The target was DNA-directed RNA polymerase subunit Rpo4, from Thermoprotei.

Target sequence: MKILSVKEIPLPIVKKMLLEAEARGSKLQDLQRRVLEHASIFSKCDDEAANELFDKLGEIGLREITRVQIINICPKRKDELLTLMNFESKGYGEEELETVLRLVREYCKC

Starting nanobody, numbered sequentially along the chain: QVQLVESGGGLVQAGGSLRLSCAASGSISSNNMMGWYRQAPGKERELVAAIGRKGVIMYADSVKGRFTISRDNAKNTVYLQMNSLKPEDTAVYYCNFRPLDGGGGYSSGDDYWGKGTPVTVSS

All structures and binding effects described here were inferred by computation, not observed in experiments.

Round 1 tried G104H in the binder's CDR3, where the glycine only grazed the target's Arg63. Predicted affinity was essentially unchanged, and the starting design remained the current lead. His104 gained a backbone hydrogen bond to Arg63, while the binder's Val56 lost contact with the target's Leu103, so the two changes may have canceled.

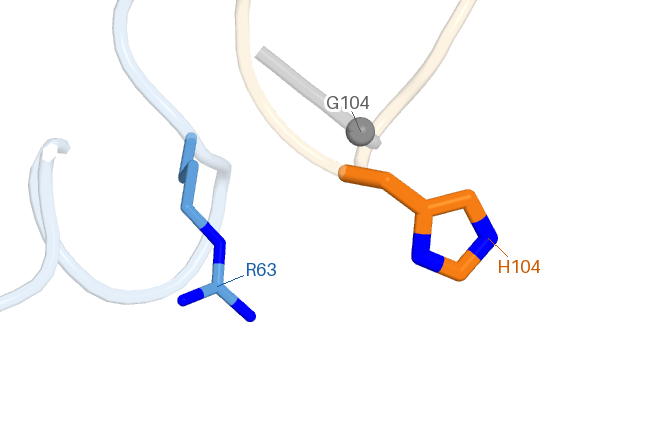
G104H beside the target's Arg63, with the old side chain in gray, the new one in orange and target residues in blue. In every panel, a dashed line is a polar contact in that particular model; the description keeps to bonds found in a majority of the models.

Round 2 made the replacement L100F at a CDR3 leucine that rested against the target's Glu59. The predicted effect was neutral, and the leucine stayed. The phenylalanine lay against the target's Gly61 instead, apparently trading one contact for another of similar value.

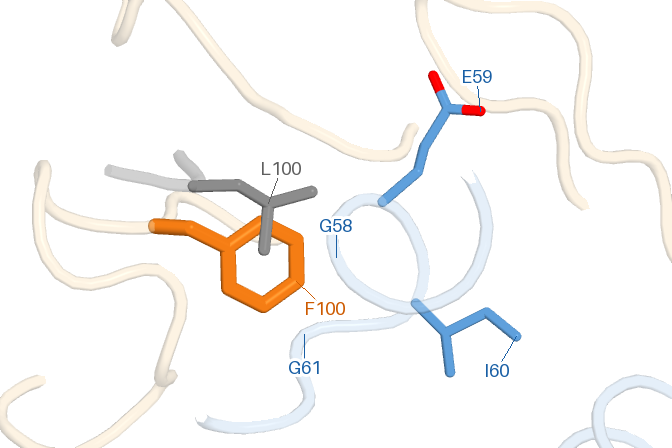
L100F with the target's Gly58, Glu59, Ile60 and Gly61.

In round 3, G102L replaced a CDR3 glycine that brushed the target's Arg67. Predicted affinity held about level, so the lead stood. The binder's Ser108 picked up contact with the target's Lys90, but Leu102 itself only skimmed the target's Glu64 and Arg67, probably burying too little surface to matter.

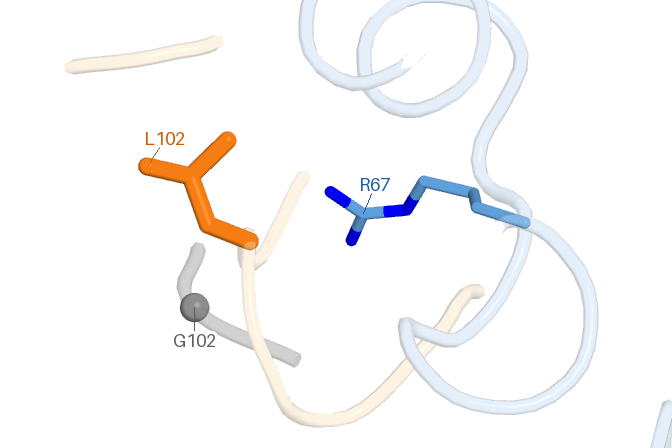
G102L near the target's Arg67.

Round 4 tested Y106F. This CDR3 tyrosine lay against the target's Gly61 and Lys90 and shared a main-chain hydrogen bond with Gly61. The replacement was predicted to destabilize the complex and was dropped. The variant could not be placed reliably on the target. Phenylalanine lacks only the hydroxyl, so some polarity may help here, although the tyrosine's contacts did not explain the loss.

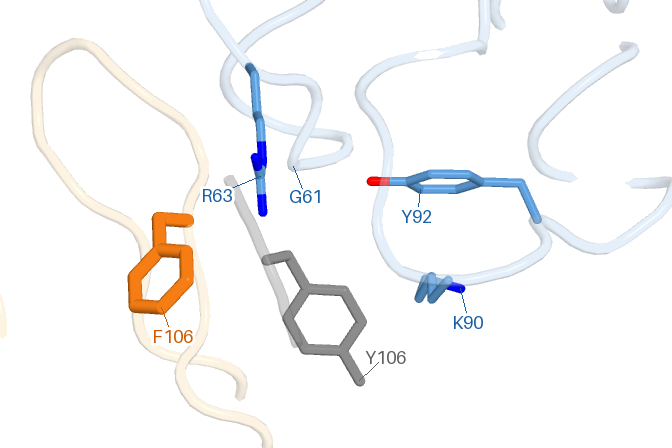
Y106F overlaid on the earlier pose, with the target's Gly61, Arg63, Lys90 and Tyr92.

Round 5 combined G52R/M58H/Y59N/Y106L. In the binder's CDR2, Gly52 grazed the target's Glu59, Met58 nestled against its Glu96 and Thr99, and Tyr59 brushed its Glu95. Tyr106 held the Gly61 and Lys90 site. Predicted affinity was much lower, and the set was discarded. No dependable binding arrangement emerged. Disturbing both loops at once may have cost too much packing, but no single replacement could be blamed.

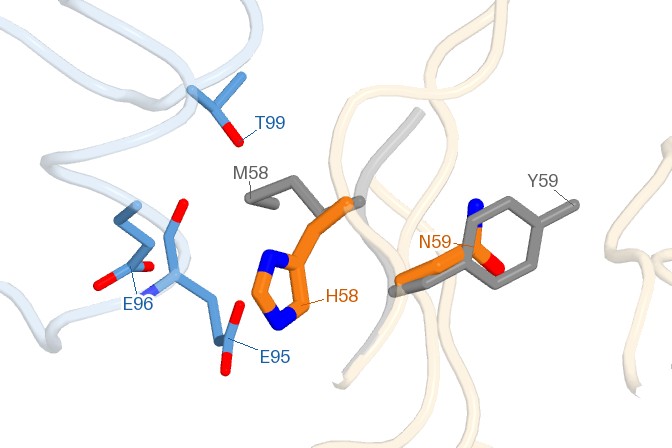
M58H and Y59N overlaid on the earlier pose, with the target's Glu95, Glu96 and Thr99.

G55F/M58Y/Y59K/Y106E followed in round 6. The binder's Gly55 made glancing contact with the target's Glu59, while the other positions faced the target's Glu96 and Thr99, Glu95, and Gly61 and Lys90, respectively. The predicted effect was strongly negative, leaving the lead in place. The variant's position was uncertain, and two added aromatic rings in CDR2 were only one possible cause.

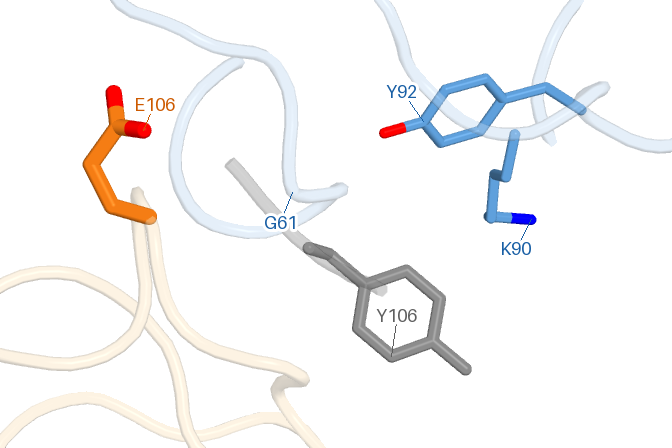
Y106E overlaid on the earlier pose, with the target's Gly61, Lys90 and Tyr92.

Round 7 introduced G52S/K54R/M58G/G104Y. The binder's Lys54 in CDR2 formed a salt bridge with the target's Asp55, made backbone hydrogen bonds to its Lys56 and Glu59, and leaned on Glu59. Met58 covered the target's Glu96 and Thr99, and the glycines lightly touched its Glu59 and Arg63. The set was predicted to destabilize the complex severely and was not kept. No trustworthy pose was found. Removing the methionine side chain was a plausible cost, though it was not tested alone.

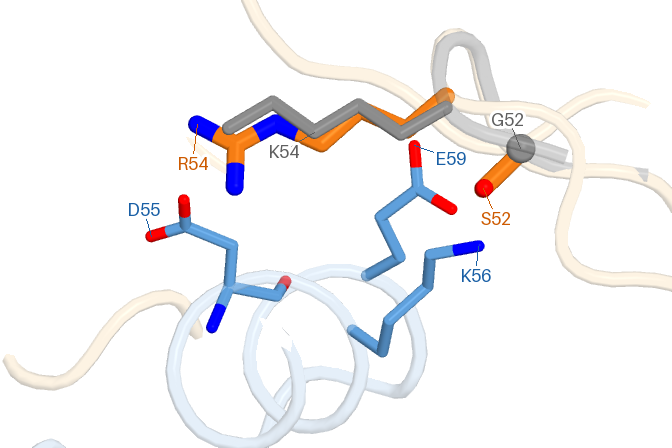
K54R and G52S overlaid on the earlier pose, with the target's Asp55, Lys56 and Glu59.

Round 8 took G55F by itself, at the CDR2 glycine that skimmed the target's Glu59. Predicted affinity was lower, so the glycine stayed. The variant had no well-defined placement. Glycine permits backbone angles that other residues resist, and this part of the loop may have needed that freedom.

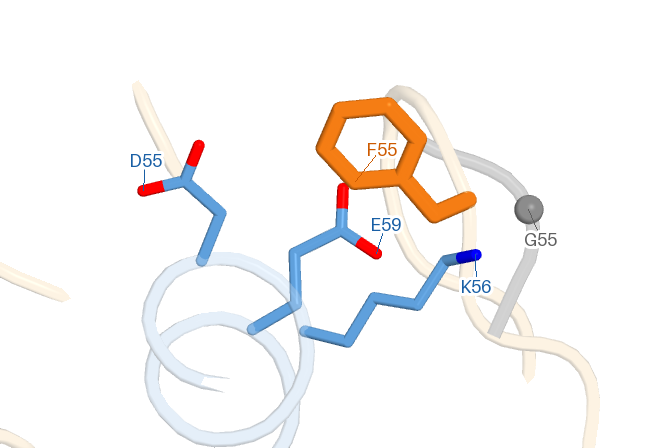
G55F with the target's Asp55, Lys56 and Glu59.

In round 9, G104L revisited the CDR3 glycine at the fringe of the target's Arg63. Predicted binding hardly moved, and neither did the lead. Leucine made the same faint contact, which, together with the histidine result, suggested a tolerant position with little to grip.

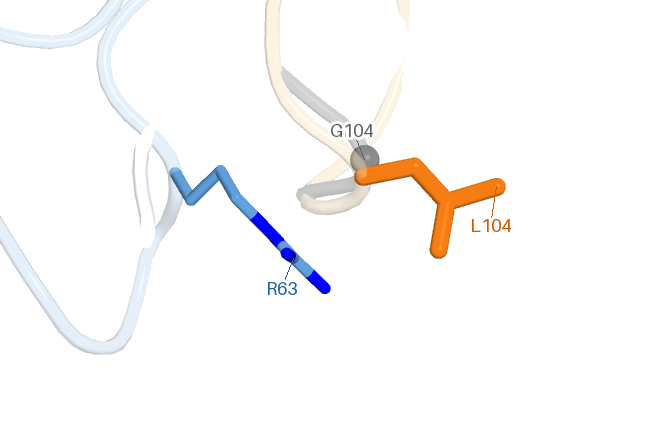
G104L beside the target's Arg63.

Round 10 tried G52P, at the CDR2 glycine just within reach of the target's Glu59. The predicted effect was sharply negative, and the proline was rejected. No convincing complex was obtained. Proline restricts the backbone and removes its amide hydrogen, either of which could have distorted the loop.

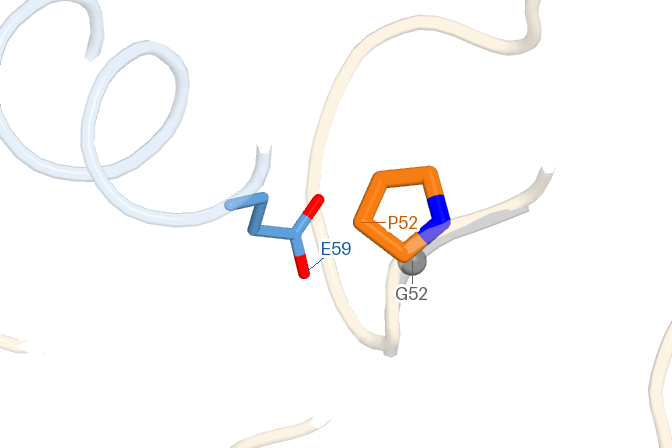
G52P overlaid on the earlier pose, with the target's Glu59.

Round 11 brought K54N/V56E/I57N/G105W. Alongside Lys54 and its salt bridge to the target's Asp55, the binder's Val56 sat against the target's Lys56, Glu59 and Leu103, with a backbone hydrogen bond to Glu59. Ile57's backbone bonded to the target's Arg102, and Gly105 grazed its Gly61, Leu62 and Arg63. Predicted affinity was far lower, and nothing was carried forward. The pose was unresolved. Losing a positive charge and adding a negative one near the target's Glu59 may have contributed, as may the bulky tryptophan.

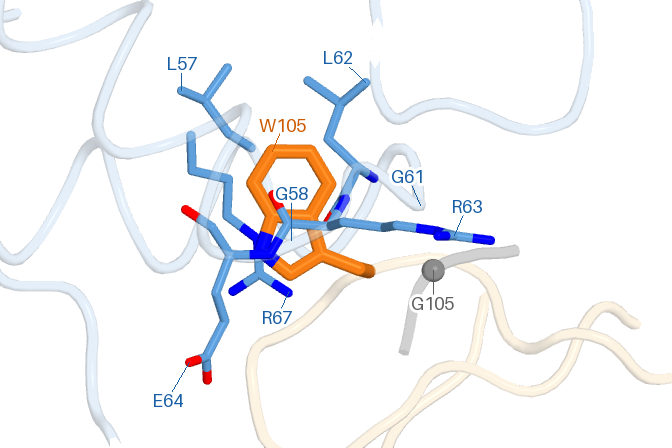
G105W overlaid on the earlier pose, with target residues including Gly58, Gly61, Leu62, Arg63 and Arg67.

G52T, in round 12, returned to the binder glycine bordering the target's Glu59. It was predicted to destabilize the complex greatly and was set aside. The variant did not settle into a credible pose. Threonine branches right next to the backbone, so this result and the proline one hinted at limited room.

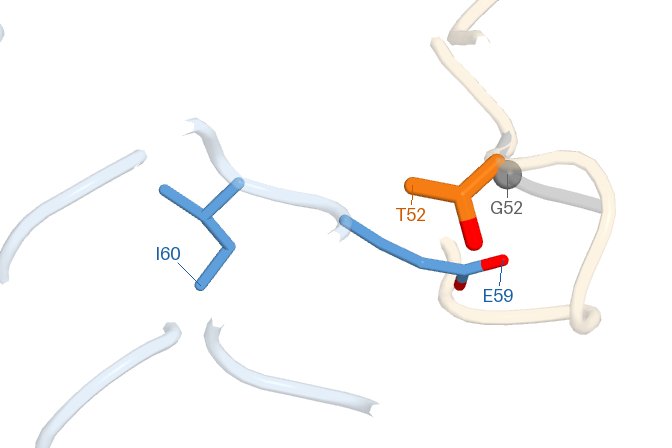
G52T overlaid on the earlier pose, with the target's Glu59 and Ile60.

Round 13 altered CDR3 with L100F/G102Y/G105L/Y106P. Leu100 rested on the target's Glu59, Gly102 brushed its Arg67, Gly105 skimmed its Gly61 to Arg63, and Tyr106 engaged its Gly61 and Lys90. The predicted effect was strongly negative, so the lead was unchanged. The binding geometry could not be established. L100F had been neutral alone, which cast suspicion on the other replacements or their combination. Proline, for instance, could have disrupted the main-chain pairing with the target's Gly61.

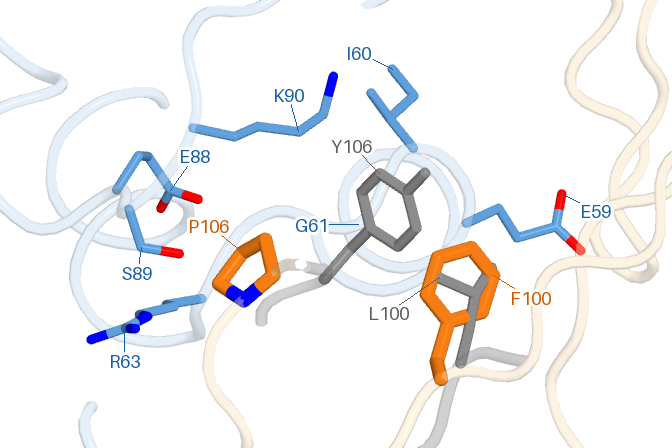
Y106P and L100F overlaid on the earlier pose, with target residues including Glu59, Gly61, Arg63 and Lys90.

Round 14 tested I57L, at a CDR2 residue whose backbone bonded to the target's Arg102. Predicted affinity was about the same, and the isoleucine was retained. Leucine preserved the bond, as expected for a contact that does not use the side chain. The binder's Val56 slipped away from the target's Leu103 at no evident cost.

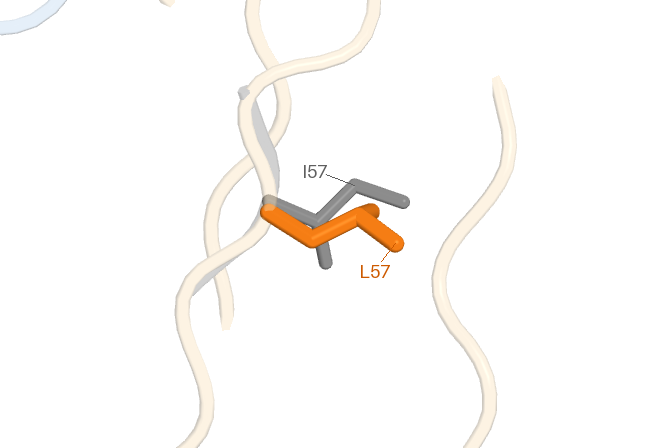
I57L, with no target residue close enough to be drawn.

In round 15, M33R replaced a CDR1 methionine that lay against the target's Glu59. Predicted affinity was much higher, and this variant became the current lead. Arg33 formed a salt bridge with the target's Glu96 and a hydrogen bond to the backbone of its Ile60. A long, positively charged side chain probably suited this acidic patch because it could satisfy both partners, which methionine could not.

The nanobody also moved on the target. Its Gly55 gained a backbone hydrogen bond to the target's Glu59, and its framework Ala60 met the target's Glu95, although framework Glu46 also approached that negative charge. The binder's Lys54, Val56 and Tyr106 lost, respectively, the salt bridge to Asp55, the contact with Leu103 and the main-chain bond to Gly61.

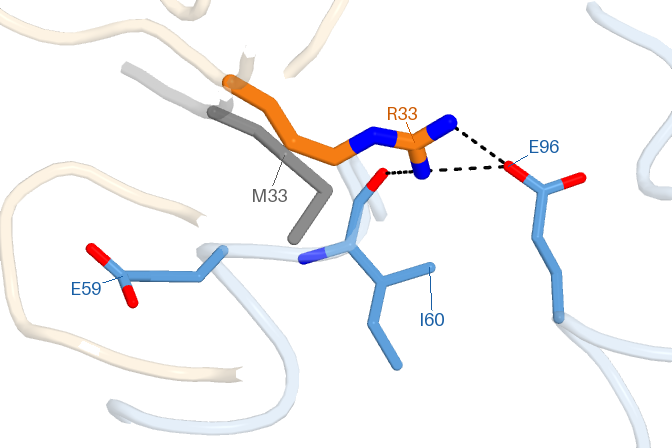
M33R with the target's Glu59, Ile60 and Glu96.

Round 16 added G52S/K54R/G102P/Y106R to the new lead. Here the binder's Gly52 grazed the target's Glu59, Lys54 leaned on Glu59 and bonded to it through the backbone, and Gly102 had no lasting contact. Tyr106 now lay against the target's Arg63 and hydrogen-bonded to it. The set was predicted to stabilize the complex and became the current lead.

Ser52 touched and hydrogen-bonded to the target's Glu59, Arg54 formed a salt bridge with it, and Pro102 stayed clear of the target. Arg106 restored the main-chain bond to the target's Gly61, stretched along Gly61, Lys90 and Tyr92, and bonded to the backbone of Gly91, despite Lys90's positive charge nearby. The binder's Gly103, Gly105 and Ser107 gained backbone bonds to the target's Arg67, Gly58 and Lys90, respectively, while its Arg53, Gly55 and Val56 lost theirs to Glu59.

Better side-chain pairing with Glu59 and a more closely held CDR3 may both have helped, but no replacement was isolated. G52S and K54R had also appeared in round 7, so their companions or the presence of Arg33 evidently mattered.

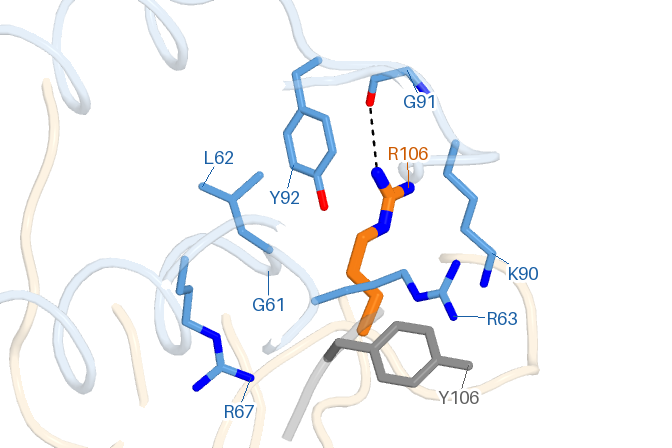
Y106R with target residues including Gly61, Arg63, Lys90, Gly91 and Tyr92.

Round 17 tried D110H, at a CDR3 aspartate in faint contact with the target's Lys90. The predicted effect was negative, and the aspartate stayed. His110 made no consistent contact. The binder's Ser107 and Ser108 lost their backbone bonds to Lys90, and Arg106 lost its bond to the target's Gly91. The negative charge may have helped hold the loop beside that lysine.

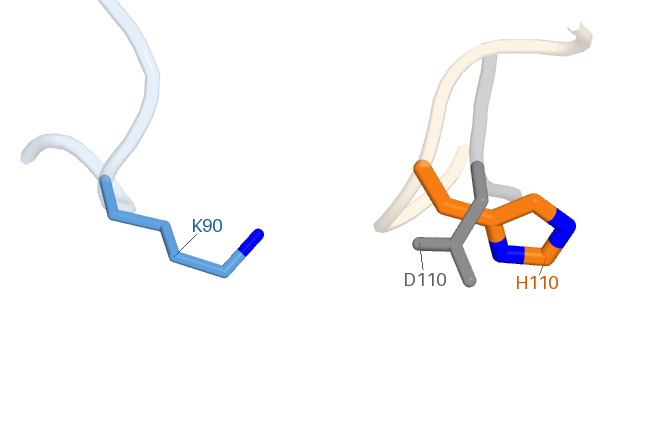
D110H near the target's Lys90.

Round 18 combined S52G/L100S/R106K/S108W. The binder's Ser52 and Leu100 both contacted the target's Glu59, Arg106 spanned its Gly61 and Lys90 to Tyr92, and Ser108's backbone bonded to Lys90. Predicted affinity was lower, so the lead held. In a shifted pose, Gly52 only brushed Glu59, Ser100 bonded to the backbone of the target's Gly58, Lys106 had no stable partner, and Trp108 rested on the target's Arg63. The binder's Arg54 traded its salt bridge with Glu59 for a backbone bond. The new contacts apparently did not repay the combined losses.

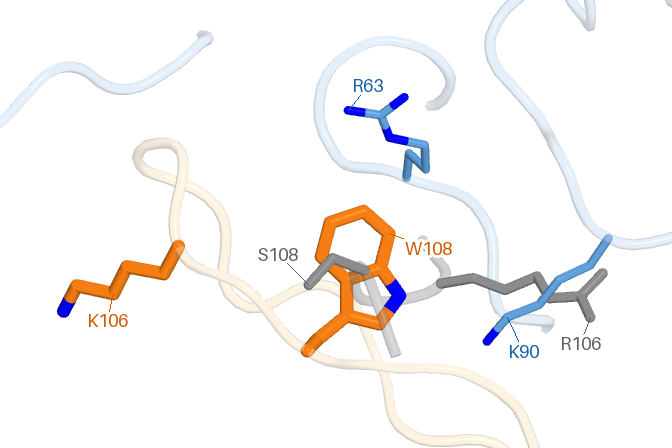
R106K and S108W with the target's Arg63 and Lys90, the old binder overlaid on the new pose.

Round 19 tested I57F/R98K/R106F/G109D. The binder's Ile57 grazed the target's Arg102, while Arg98 in CDR3 formed a salt bridge with the target's Glu96 and bonded to its Ile60 backbone. Arg106 occupied the site by the target's Gly61 and Gly91, and Gly109's backbone bonded to its Lys90. The set was predicted to destabilize the complex heavily and was discarded. No reliable pose remained. Replacing two well-connected arginines was a likely burden, though individual effects could not be separated.

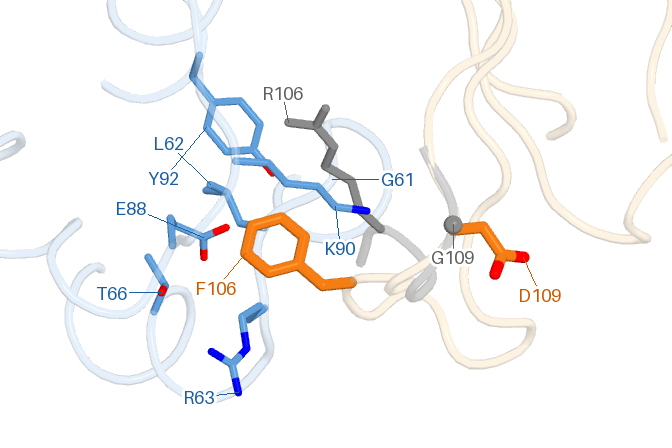
R106F and G109D overlaid on the earlier pose, with target residues including Gly61, Arg63, Glu88, Lys90 and Tyr92.

The best design overall came from round 16 and carried M33R/G52S/K54R/G102P/Y106R. Its predicted affinity was much higher than that of the start, with moderate confidence in the modeled interface.

Final sequence: QVQLVESGGGLVQAGGSLRLSCAASGSISSNNRMGWYRQAPGKERELVAAISRRGVIMYADSVKGRFTISRDNAKNTVYLQMNSLKPEDTAVYYCNFRPLDPGGGRSSGDDYWGKGTPVTVSS

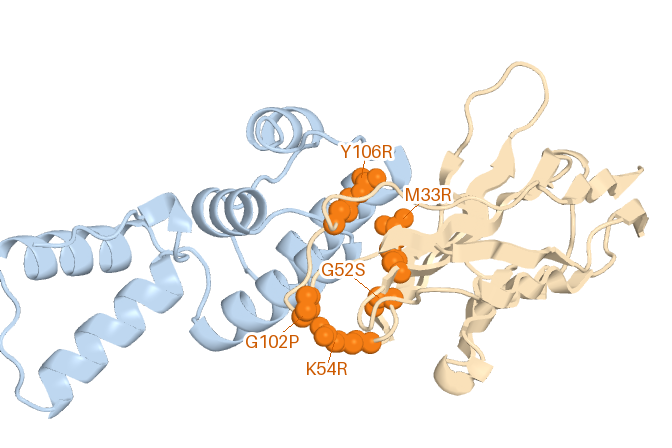
The whole final complex, with the target in pale blue, the binder in pale orange and side chains that differ from the start as orange spheres.

For this target, the predictions favored positive charges and hydrogen-bond donors facing the acidic helical surface around Glu59 and Glu96. Arginine at binder position 33 had the clearest support, joining Arg98 in reaching the target's Glu96 and Ile60 backbone. The target's Glu59 was met by a small polar serine at 52 and arginine at 54, with packing from the binder's Val56 and Leu100, while Met58 covered the target's Ile60 and Thr99. In CDR3, the favored design used a long arginine at 106 to reach the target's Gly91, and kept the glycine- and serine-rich backbone bonded to the target's Gly58, Gly61, Arg67 and Lys90. Ser52, Arg54 and Arg106 were supported only as part of a group.

The predictions disfavored proline or threonine at binder position 52, phenylalanine at 55 or 106, and histidine in place of Asp110. Every set that replaced Met58 also fared poorly, and extra bulk alone at 100, 102 or 104 brought no predicted gain.